A phenylalanine one residue short of the C-terminal end is the landmark of this site: a large, greasy ring on a tail that is otherwise mostly polar. It belongs to a phage tail assembly protein from Alcaligenes, and the binder aimed at it is a nanobody, a single antibody domain that reaches its target mainly through three loops, CDR1, CDR2 and CDR3. Every structure and every binding effect described here is computed; none has been measured at the bench.

Target sequence: MKDETIQKQTPVTTQPGQVELDTPIKRGADVITHVQLRKPKSGELRGLNLANLANLDVSSLIKLIPRISQPALVEQEVANLDPADLTALGVEVATFLAPKKLQQDFQ

Starting nanobody sequence: QVQLQESGGGLVQPGGSLRLSCAASGSVSLGYIVGWYRQAPGKQREPVAISLSRSNIGYAEPVKGRFTISRDNAQNKVYLQMNSLKPEDTAVYYCWLYQLPTGEESWGQGTQVTVSS

Predicted complex (target, then binder):
Amino acid sequence: MKDETIQKQTPVTTQPGQVELDTPIKRGADVITHVQLRKPKSGELRGLNLANLANLDVSSLIKLIPRISQPALVEQEVANLDPADLTALGVEVATFLAPKKLQQDFQ
Amino acid sequence: QVQLQESGGGLVQPGGSLRLSCAASGSVSLGYIVGWYRQAPGKQREPVAISLSRSNIGYAEPVKGRFTISRDNAQNKVYLQMNSLKPEDTAVYYCWLYQLPTGEESWGQGTQVTVSS
Repeated sequence: MKDETIQKQTPVTTQPGQVELDTPIKRGADVITHVQLRKPKSGELRGLNLANLANLDVSSLIKLIPRISQPALVEQEVANLDPADLTALGVEVATFLAPKKLQQDFQ
Repeated sequence: QVQLQESGGGLVQPGGSLRLSCAASGSVSLGYIVGWYRQAPGKQREPVAISLSRSNIGYAEPVKGRFTISRDNAQNKVYLQMNSLKPEDTAVYYCWLYQLPTGEESWGQGTQVTVSS
């Protein structure tokens, strides 16, 4: 049985909304290497502008990602992400907001 | 403005394989959706495959299990691996790109794929 240490990471699978971080988040001895985002519910968008989210607005992403991430991140962790990792997460958010008709003929 | 250039089309026997490539250049945004569409003579252009992101991919029913879309975001290239080709796959294949967040669409000029029966 092979055990994975914190310095050797499993490649990201092709799961919608999942991002492998270039710069993992450290929580004491724990390391977060992958963040799974889910599609937000309307109530989770309260106080946020959809156009700003679609434009990868940093302030909006810092507020939204904690609400929809697994493991659940806190705002400070999102605010301290490597910019490339924040961008990757922001792209996933933007794709959740894309018109449904773009996907209706695909499985 | 984004410009798309397809390549890799050609003539292949039934059961064969081809790999199509699409190079995107110009003002490509950080977030974009890419896909492949095809049009056979006398028919409407129809969807083939879509990649909303590297982790979010979909296929049209007739090609599912036979075709694989992939992308290289560093080089802004999109690929379509087509296996187990059938005569009904004969068409001009178009690369398509949808800019996030503007919704601006771009199309390539197409590449001919012919599967001889």

Residues are numbered sequentially along each chain as shown, not by an antibody numbering scheme.

The landmark is the target's Phe106. In the starting model, the binder's Ile50 (CDR2) and Pro47 (framework) pack against it. Next to it, target Leu102 sits under the binder's Trp96 and Tyr98, both in CDR3. Leu52 in CDR2 packs on target Thr95 and Gln103, Ser53 hydrogen-bonds to target Glu92, Asn56 rests on target Pro16, and Pro101 in CDR3 covers target Ala54 and Asn55. The site is therefore mixed: greasy patches, one well-placed acid and a polar tail. Each design below is compared with the parent sequence, meaning the best design so far, which at the outset is the starting nanobody.

One design combines three CDR2 substitutions: tyrosine in place of Ile50, alanine in place of Ser55 and threonine in place of Gly58. Scoring the trio suggests poorer binding to the target, and the parent sequence is kept. In the parent, Ile50 packs on target Phe106, Ser55 lightly touches the stretch from Thr14 to Gln18 as well as Glu92, and Gly58 grazes Phe106 and Gln107. The model of the variant is too uncertain to show what replaces these contacts. The larger side chains at 50 and 58 may crowd the tail, but the trio can't be separated here.

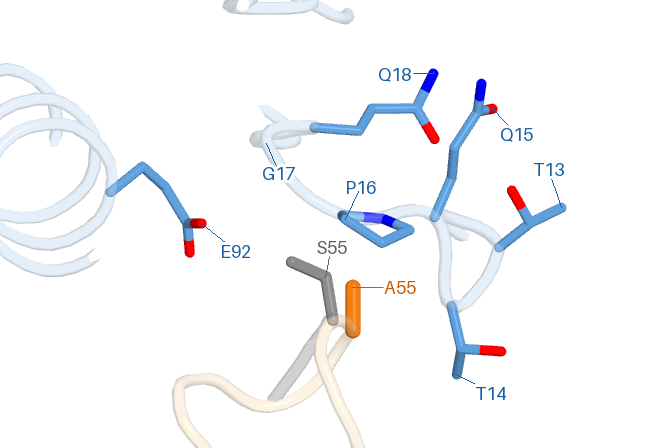
Alanine (orange) in place of the binder's Ser55 (gray), laid onto the parent's pose, with target residues Thr13 to Gln18 and Glu92 in blue. These views use one predicted model apiece and draw its polar contacts as dashes; a bond that most other predictions lack is treated as absent in the text.

The next design puts valine in place of Tyr98 in CDR3. Against the parent sequence, this substitution likely loses on binding, and by a large margin, so the parent is unchanged. Tyr98 packs its ring on target Leu102. Valine is greasy too, but much smaller and without a ring, and the prediction no longer settles on a trustworthy placement. A plausible reading is that valine is too small to cover Leu102 as tyrosine does.

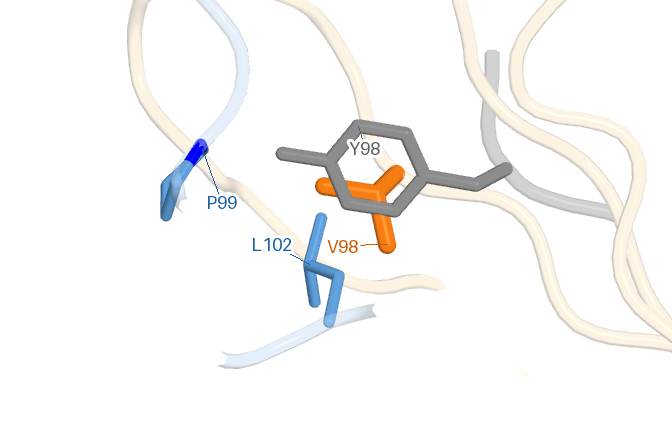
Valine in place of the binder's Tyr98, near target residues Pro99 and Leu102.

Another design carries tyrosine in place of Ser53 in CDR2. Its predicted binding outlook is strongly negative, and the parent sequence stays. Ser53 is a small polar residue that hydrogen-bonds to target Glu92. Tyrosine also has a hydroxyl, but at the far end of a bulky ring, and no dependable contact can be read from the new model. The likely problem is size, in a spot where a small side chain already meets the acid.

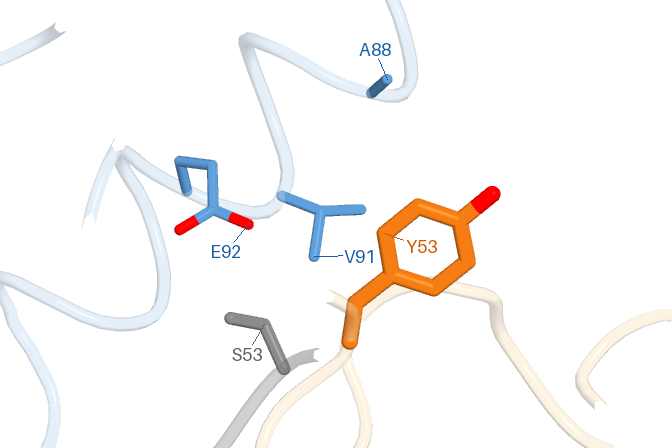
Tyrosine in place of the binder's Ser53, laid onto the parent's pose, with target residues Ala88, Val91 and Glu92.

In CDR1, a design has arginine in place of Leu30. Adding this substitution should make binding weaker, a plain rather than drastic predicted loss, and it isn't carried forward. Leu30 only brushes target Val91 in the parent, so there is little contact to lose. What arginine does instead is unclear, because its modelled position is unreliable. Still, a long, charged side chain is probably a poor neighbor for greasy Val91.

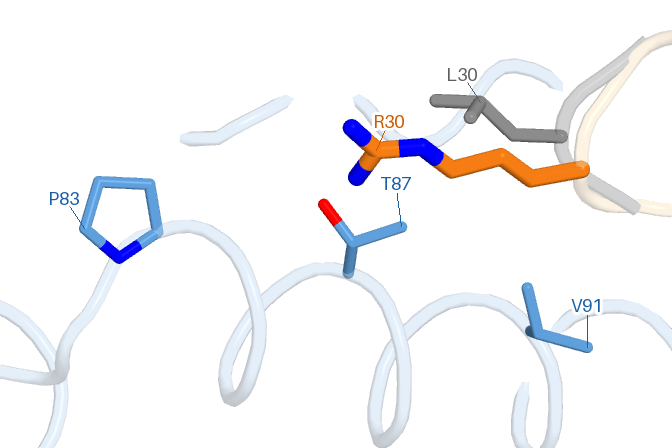
Arginine in place of the binder's Leu30, laid onto the parent's pose, with target residues Pro83, Thr87 and Val91.

A further triple design uses leucine in place of Ile50 and aspartate in place of Gly58, both in CDR2, plus methionine in place of Pro101 in CDR3. Here the combination is predicted to lower binding, and the parent sequence remains the reference. It alters the packing of Ile50 on target Phe106, the light touch of Gly58 on Phe106 and Gln107, and the packing of Pro101 on target Ala54 and Asn55. None of the replacements has a position that can be trusted. Swapping rigid proline for flexible methionine may cost something, but no single change can be blamed.

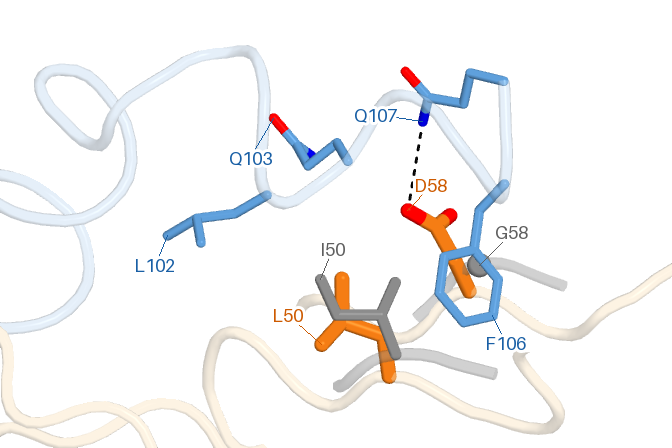
Leucine in place of the binder's Ile50 and aspartate in place of Gly58, near target residues Leu102, Gln103, Phe106 and Gln107.

Ser53 comes up again, this time with leucine in its place. Regarding the target, this variant is predicted to be a much worse binder than the parent sequence, which is retained. Leucine can't form the side-chain hydrogen bond that serine makes to target Glu92, and it is bulkier as well. The model gives no firm new contact in exchange. A greasy side chain facing a charged one is the simplest explanation.

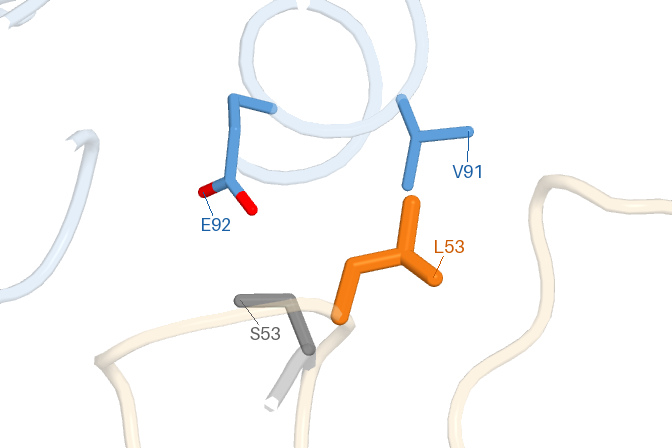
Leucine in place of the binder's Ser53, laid onto the parent's pose, with target residues Val91 and Glu92.

The next design joins threonine in place of Ile50 and lysine in place of Arg54, both in CDR2, with histidine in place of Tyr98 in CDR3. Scoring this set suggests far poorer binding to the target, and the parent sequence stands. Arg54 only grazes target Thr14, so the more substantial contacts at stake are Ile50 on Phe106 and Tyr98 on Leu102. Both replacements there are smaller and less greasy, which probably weakens the packing. The set doesn't reveal how much each contributes, and the predicted placement is not reliable.

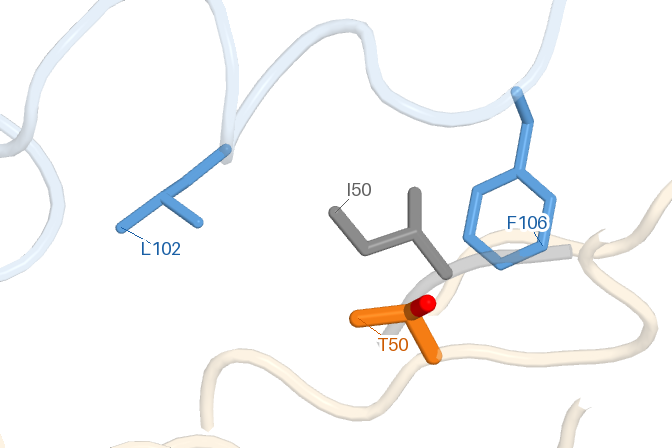
Threonine in place of the binder's Ile50, near target residues Leu102 and Phe106.

Tyrosine in place of Ile50 now appears alone. Against the parent sequence, it likely loses on binding, again by a plain margin, and the parent holds. So this substitution is enough to lower the prediction without its two earlier companions, though that doesn't clear them. Ile50 packs compactly on target Phe106. Tyrosine could in principle stack on that ring, yet no confident arrangement emerges, perhaps because it is too large for the space.

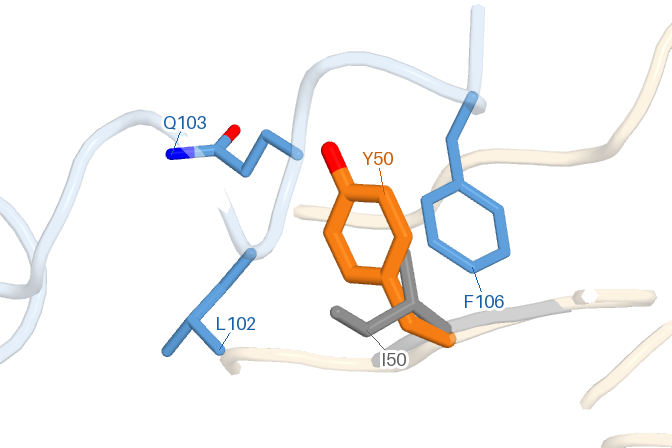
Tyrosine in place of the binder's Ile50, laid onto the parent's pose, with target residues Leu102, Gln103 and Phe106.

Another design places histidine in place of Ser53. The predicted binding outlook is strongly negative, and the parent sequence is kept. Histidine can hydrogen-bond and can carry a positive charge, so it looks a reasonable partner for target Glu92. The model nevertheless fails to place it convincingly. As with tyrosine and leucine at this position, the added bulk is the likeliest common fault.

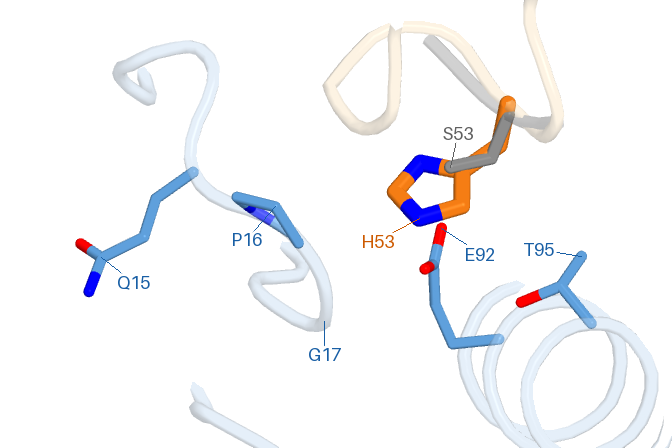
Histidine in place of the binder's Ser53, laid onto the parent's pose, with target residues Gln15, Pro16, Gly17, Glu92 and Thr95.

Three CDR2 substitutions come together in the next design: tyrosine in place of Leu52, arginine in place of Ser53 and asparagine in place of Ser55. Adding them should make binding much weaker, so the parent sequence doesn't change. The parent's Leu52 packs on target Thr95 and Gln103, Ser53 hydrogen-bonds to Glu92, and Ser55 lightly touches the Thr14 to Gln18 stretch. All three new side chains are larger, and their modelled contacts are not dependable. Arginine's charge should suit Glu92, but any such benefit doesn't rescue the set.

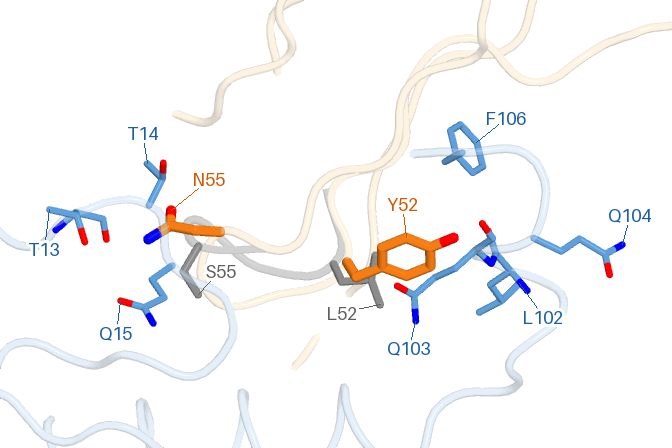
Tyrosine in place of the binder's Leu52 and asparagine in place of Ser55, laid onto the parent's pose, with target residues Thr13 to Gln15, Leu102 to Gln104 and Phe106.

In CDR3, a design has isoleucine in place of Leu100. Here the substitution is predicted to raise binding, and this design becomes the parent sequence. Leu100 barely reaches target Ala94 and Thr95, whereas Ile100 packs on both. Elsewhere, the binder's Leu30 now packs on target Leu56, and Tyr98 adds target Pro99. The two side chains are equally greasy and the same size, so the gain probably comes from isoleucine's different branching, which seems to fit this shallow patch better.

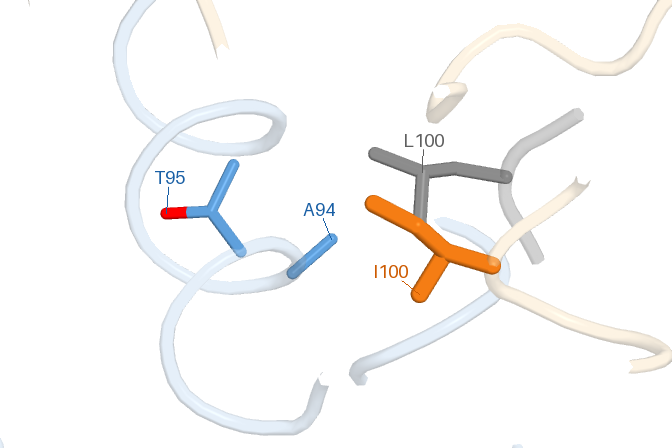
Isoleucine in place of the binder's Leu100, near target residues Ala94 and Thr95.

The next design makes a very small change in CDR1, alanine in place of Gly31. Regarding the target, the variant is predicted to be a better binder than the parent sequence, and it takes over as parent. Gly31 has no steady contact with the target. Ala31 lightly touches target Ala54, Leu56 and Ala94, all small or greasy residues. One extra methyl group probably adds a little greasy contact without crowding.

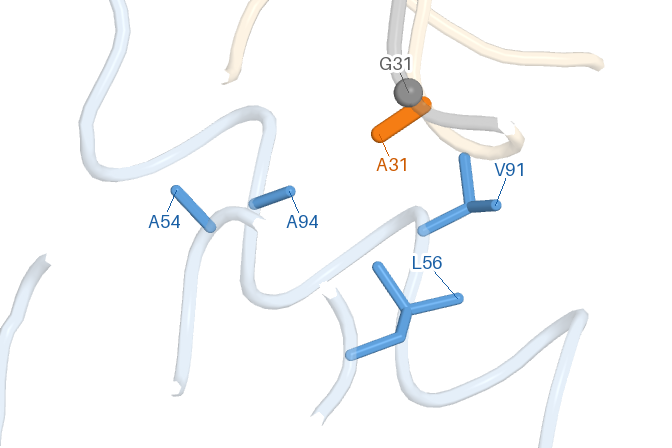
Alanine in place of the binder's Gly31, near target residues Ala54, Leu56, Val91 and Ala94.

In CDR2, phenylalanine is tried in place of Tyr59. Scoring the substitution suggests essentially unchanged binding to the target, and the parent sequence is left as it is. Tyr59 grazes target Phe106. Phe59 is modelled with a backbone-to-backbone hydrogen bond to target Gln107, an interaction that doesn't depend on the side chain. The change removes only a hydroxyl, which apparently does little for binding here.

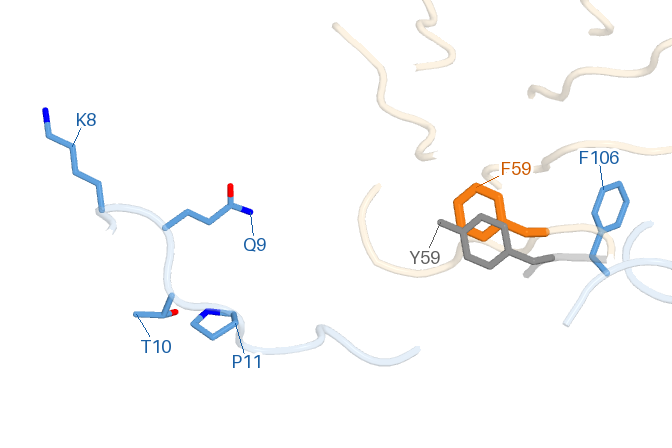
Phenylalanine in place of the binder's Tyr59, near target residues Lys8 to Pro11 and Phe106.

Another CDR2 trio has aspartate in place of Ile50, glycine in place of Ser55 and histidine in place of Gly58. Against the parent sequence, it likely wins on binding, and it becomes the new parent. Asp50 still packs on target Phe106. The hydrogen bonds from Ser55 to the backbone of Gly17 and to Glu92 disappear, leaving Gly55 with light contacts to Val12 and Thr14 to Pro16. Gly58 has no steady contact, but His58 packs on target Gln103, Gln104, Asp105 and Phe106. Ile33 also gains packing on Leu102, while Pro47 loses Asp105. The new histidine surface may outweigh the lost bonds, but the trio can only be credited as a whole.

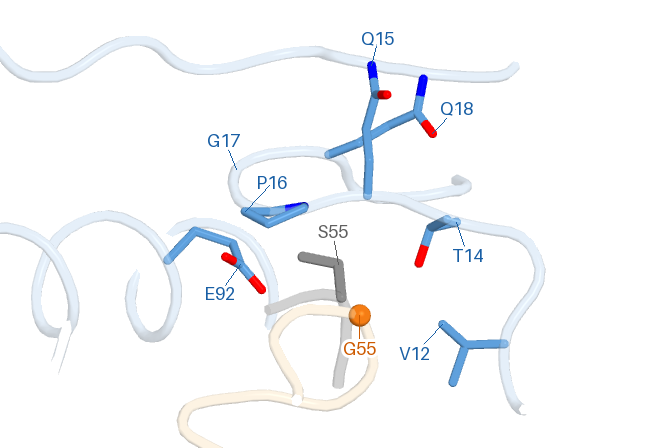
Glycine in place of the binder's Ser55, near target residues Val12, Thr14 to Gln18 and Glu92.

The next design returns to CDR2 with leucine in place of Asp50, lysine in place of Ser53 and lysine in place of His58. The predicted binding outlook is strongly negative, and the parent sequence stays. At stake are Asp50 on target Phe106, the bond from Ser53 to Glu92, and the broad packing of His58 along the tail. On charge alone, lysines near Glu92 and Asp105 look sensible. The model can't place them reliably, which suggests that opposite charge isn't enough, though the three effects remain tangled.

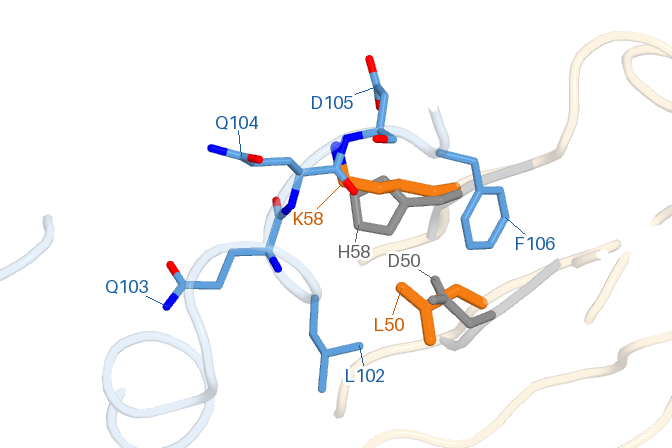
Leucine in place of the binder's Asp50 and lysine in place of His58, laid onto the parent's pose, with target residues Leu102 to Phe106.

A design spanning two loops has asparagine in place of Ile33 in CDR1, with tyrosine in place of Leu52 and tyrosine in place of His58 in CDR2. Adding these should make binding much weaker, and the parent sequence remains. Ile33 packs on target Leu102, Leu52 on Thr95 and Gln103, and His58 on the tail from Gln103 to Phe106. No trustworthy replacement contacts appear. Polar asparagine is an unlikely match for greasy Leu102, but the loss can't be pinned on it.

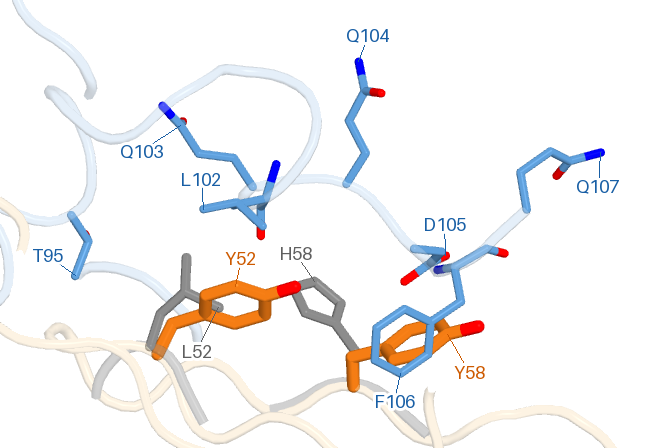
Tyrosine in place of the binder's Leu52 and of His58, laid onto the parent's pose, with target residues Thr95 and Leu102 to Gln107.

Tyr98 is revisited with phenylalanine in its place. Here the substitution is predicted to lower binding sharply, and the parent sequence is retained. Phe98 still packs on target Leu102 but no longer on Pro99, and the whole pose shifts. The binder's Tyr37 gains a hydrogen bond to target Asp105 and Pro47 packs there too, while His58 loses Gln103, Gln104 and Asp105. Since only a hydroxyl is removed, that group seems to matter, though the contacts don't show how.

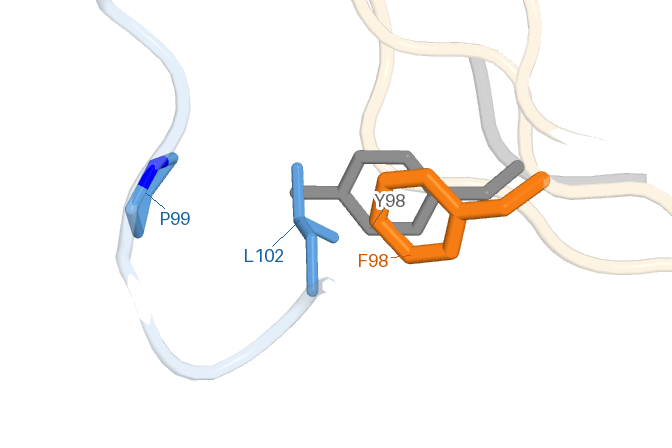
Phenylalanine in place of the binder's Tyr98, near target residues Pro99 and Leu102.

In CDR2, a design has valine in place of Ile57. Regarding the target, the variant is predicted to be a far worse binder than the parent sequence, so it isn't adopted. Ile57 only brushes target Val12, and Val57, one carbon shorter, has no steady contact at all. Losing so light a touch doesn't account for so large a predicted drop, and the contacts offer no better explanation.

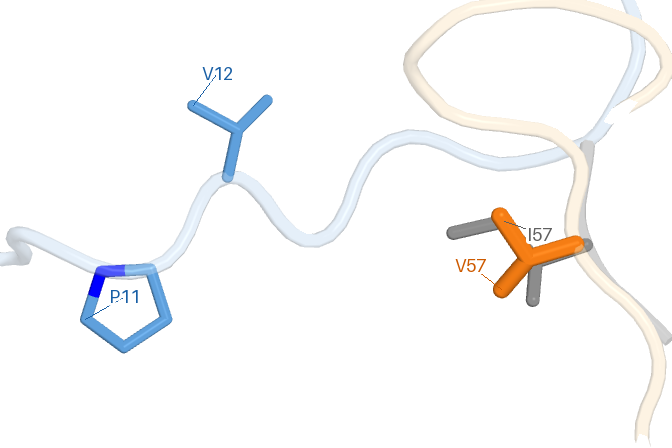
Valine in place of the binder's Ile57, near target residues Pro11 and Val12.

Another design combines glutamate in place of Gly55 and leucine in place of Asn56, both in CDR2, with serine in place of Tyr98 in CDR3. Scoring the set suggests far poorer binding to the target, and the parent sequence is unchanged. Gly55 lightly touches Val12 and Thr14 to Pro16, Asn56 packs on Pro16, and Tyr98 packs on Pro99 and Leu102. The new contacts can't be read with confidence. Serine is far too small to replace a tyrosine ring, a likely part of the loss, but the other two changes are not cleared.

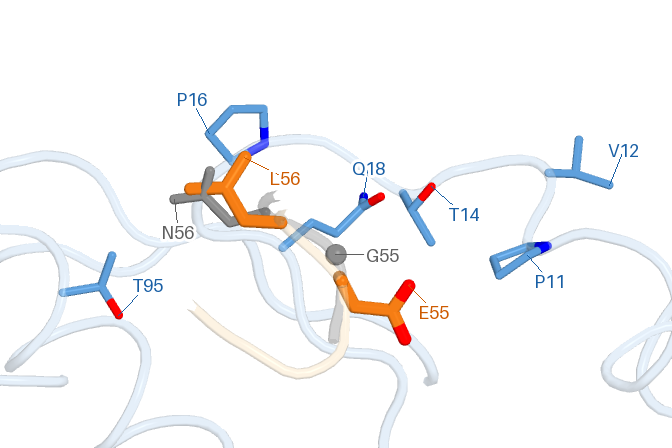
Glutamate in place of the binder's Gly55 and leucine in place of Asn56, near target residues Pro11, Val12, Thr14, Pro16, Gln18 and Thr95.

The overall best design is therefore the parent sequence that came out of the aspartate, glycine and histidine trio. It differs from the starting nanobody by Ala31, Asp50, Gly55, His58 and Ile100, and it is predicted to bind far better than the start.

Final nanobody sequence: QVQLQESGGGLVQPGGSLRLSCAASGSVSLAYIVGWYRQAPGKQREPVADSLSRGNIHYAEPVKGRFTISRDNAQNKVYLQMNSLKPEDTAVYYCWLYQIPTGEESWGQGTQVTVSS

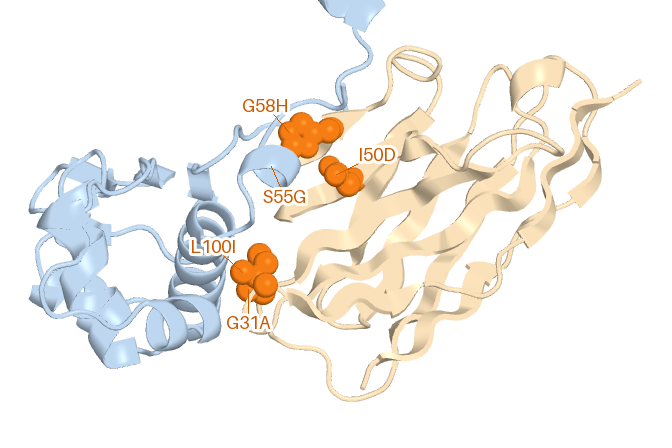
The whole final complex, with the target in pale blue, the binder in pale orange and the substituted side chains Ala31, Asp50, Gly55, His58 and Ile100 as orange spheres.

What this target wants, as far as the predictions go, is a close fit to small greasy patches together with a few exact polar contacts. Position 53 favors a small serine beside target Glu92. Tyrosine, leucine and histidine each fail there alone, and arginine and lysine fail in company, so neither bulk nor a matching charge is a safe replacement. Position 98 favors tyrosine over Leu102 and Pro99: valine and even phenylalanine lose heavily alone, and histidine and serine appear only in losing sets.

Around target Ala94 and Thr95, isoleucine at 100 is favored over leucine, and alanine at 31 over glycine. Leucine suits position 30 better than arginine does. Ile57 is best left alone, although the reason is unclear, while position 59 accepts tyrosine or phenylalanine about equally.

At the Phe106 tail, the predictions favor Asp50, Gly55 and His58 as a set, and their separate shares are unknown. Tyrosine at 50 is unfavorable on its own in the starting background. Leucine or threonine at 50, and threonine, aspartate, lysine or tyrosine at 58, occur only in losing combinations, so the case against them is weaker. The same caution applies to tyrosine at 52, asparagine at 33, leucine at 56 and methionine at 101. The residues already there, Leu52, Ile33, Asn56 and Pro101, all pack on the target and are sensible to keep. Trp96, which packs on Leu102, is never varied, so its importance is inferred from contact alone.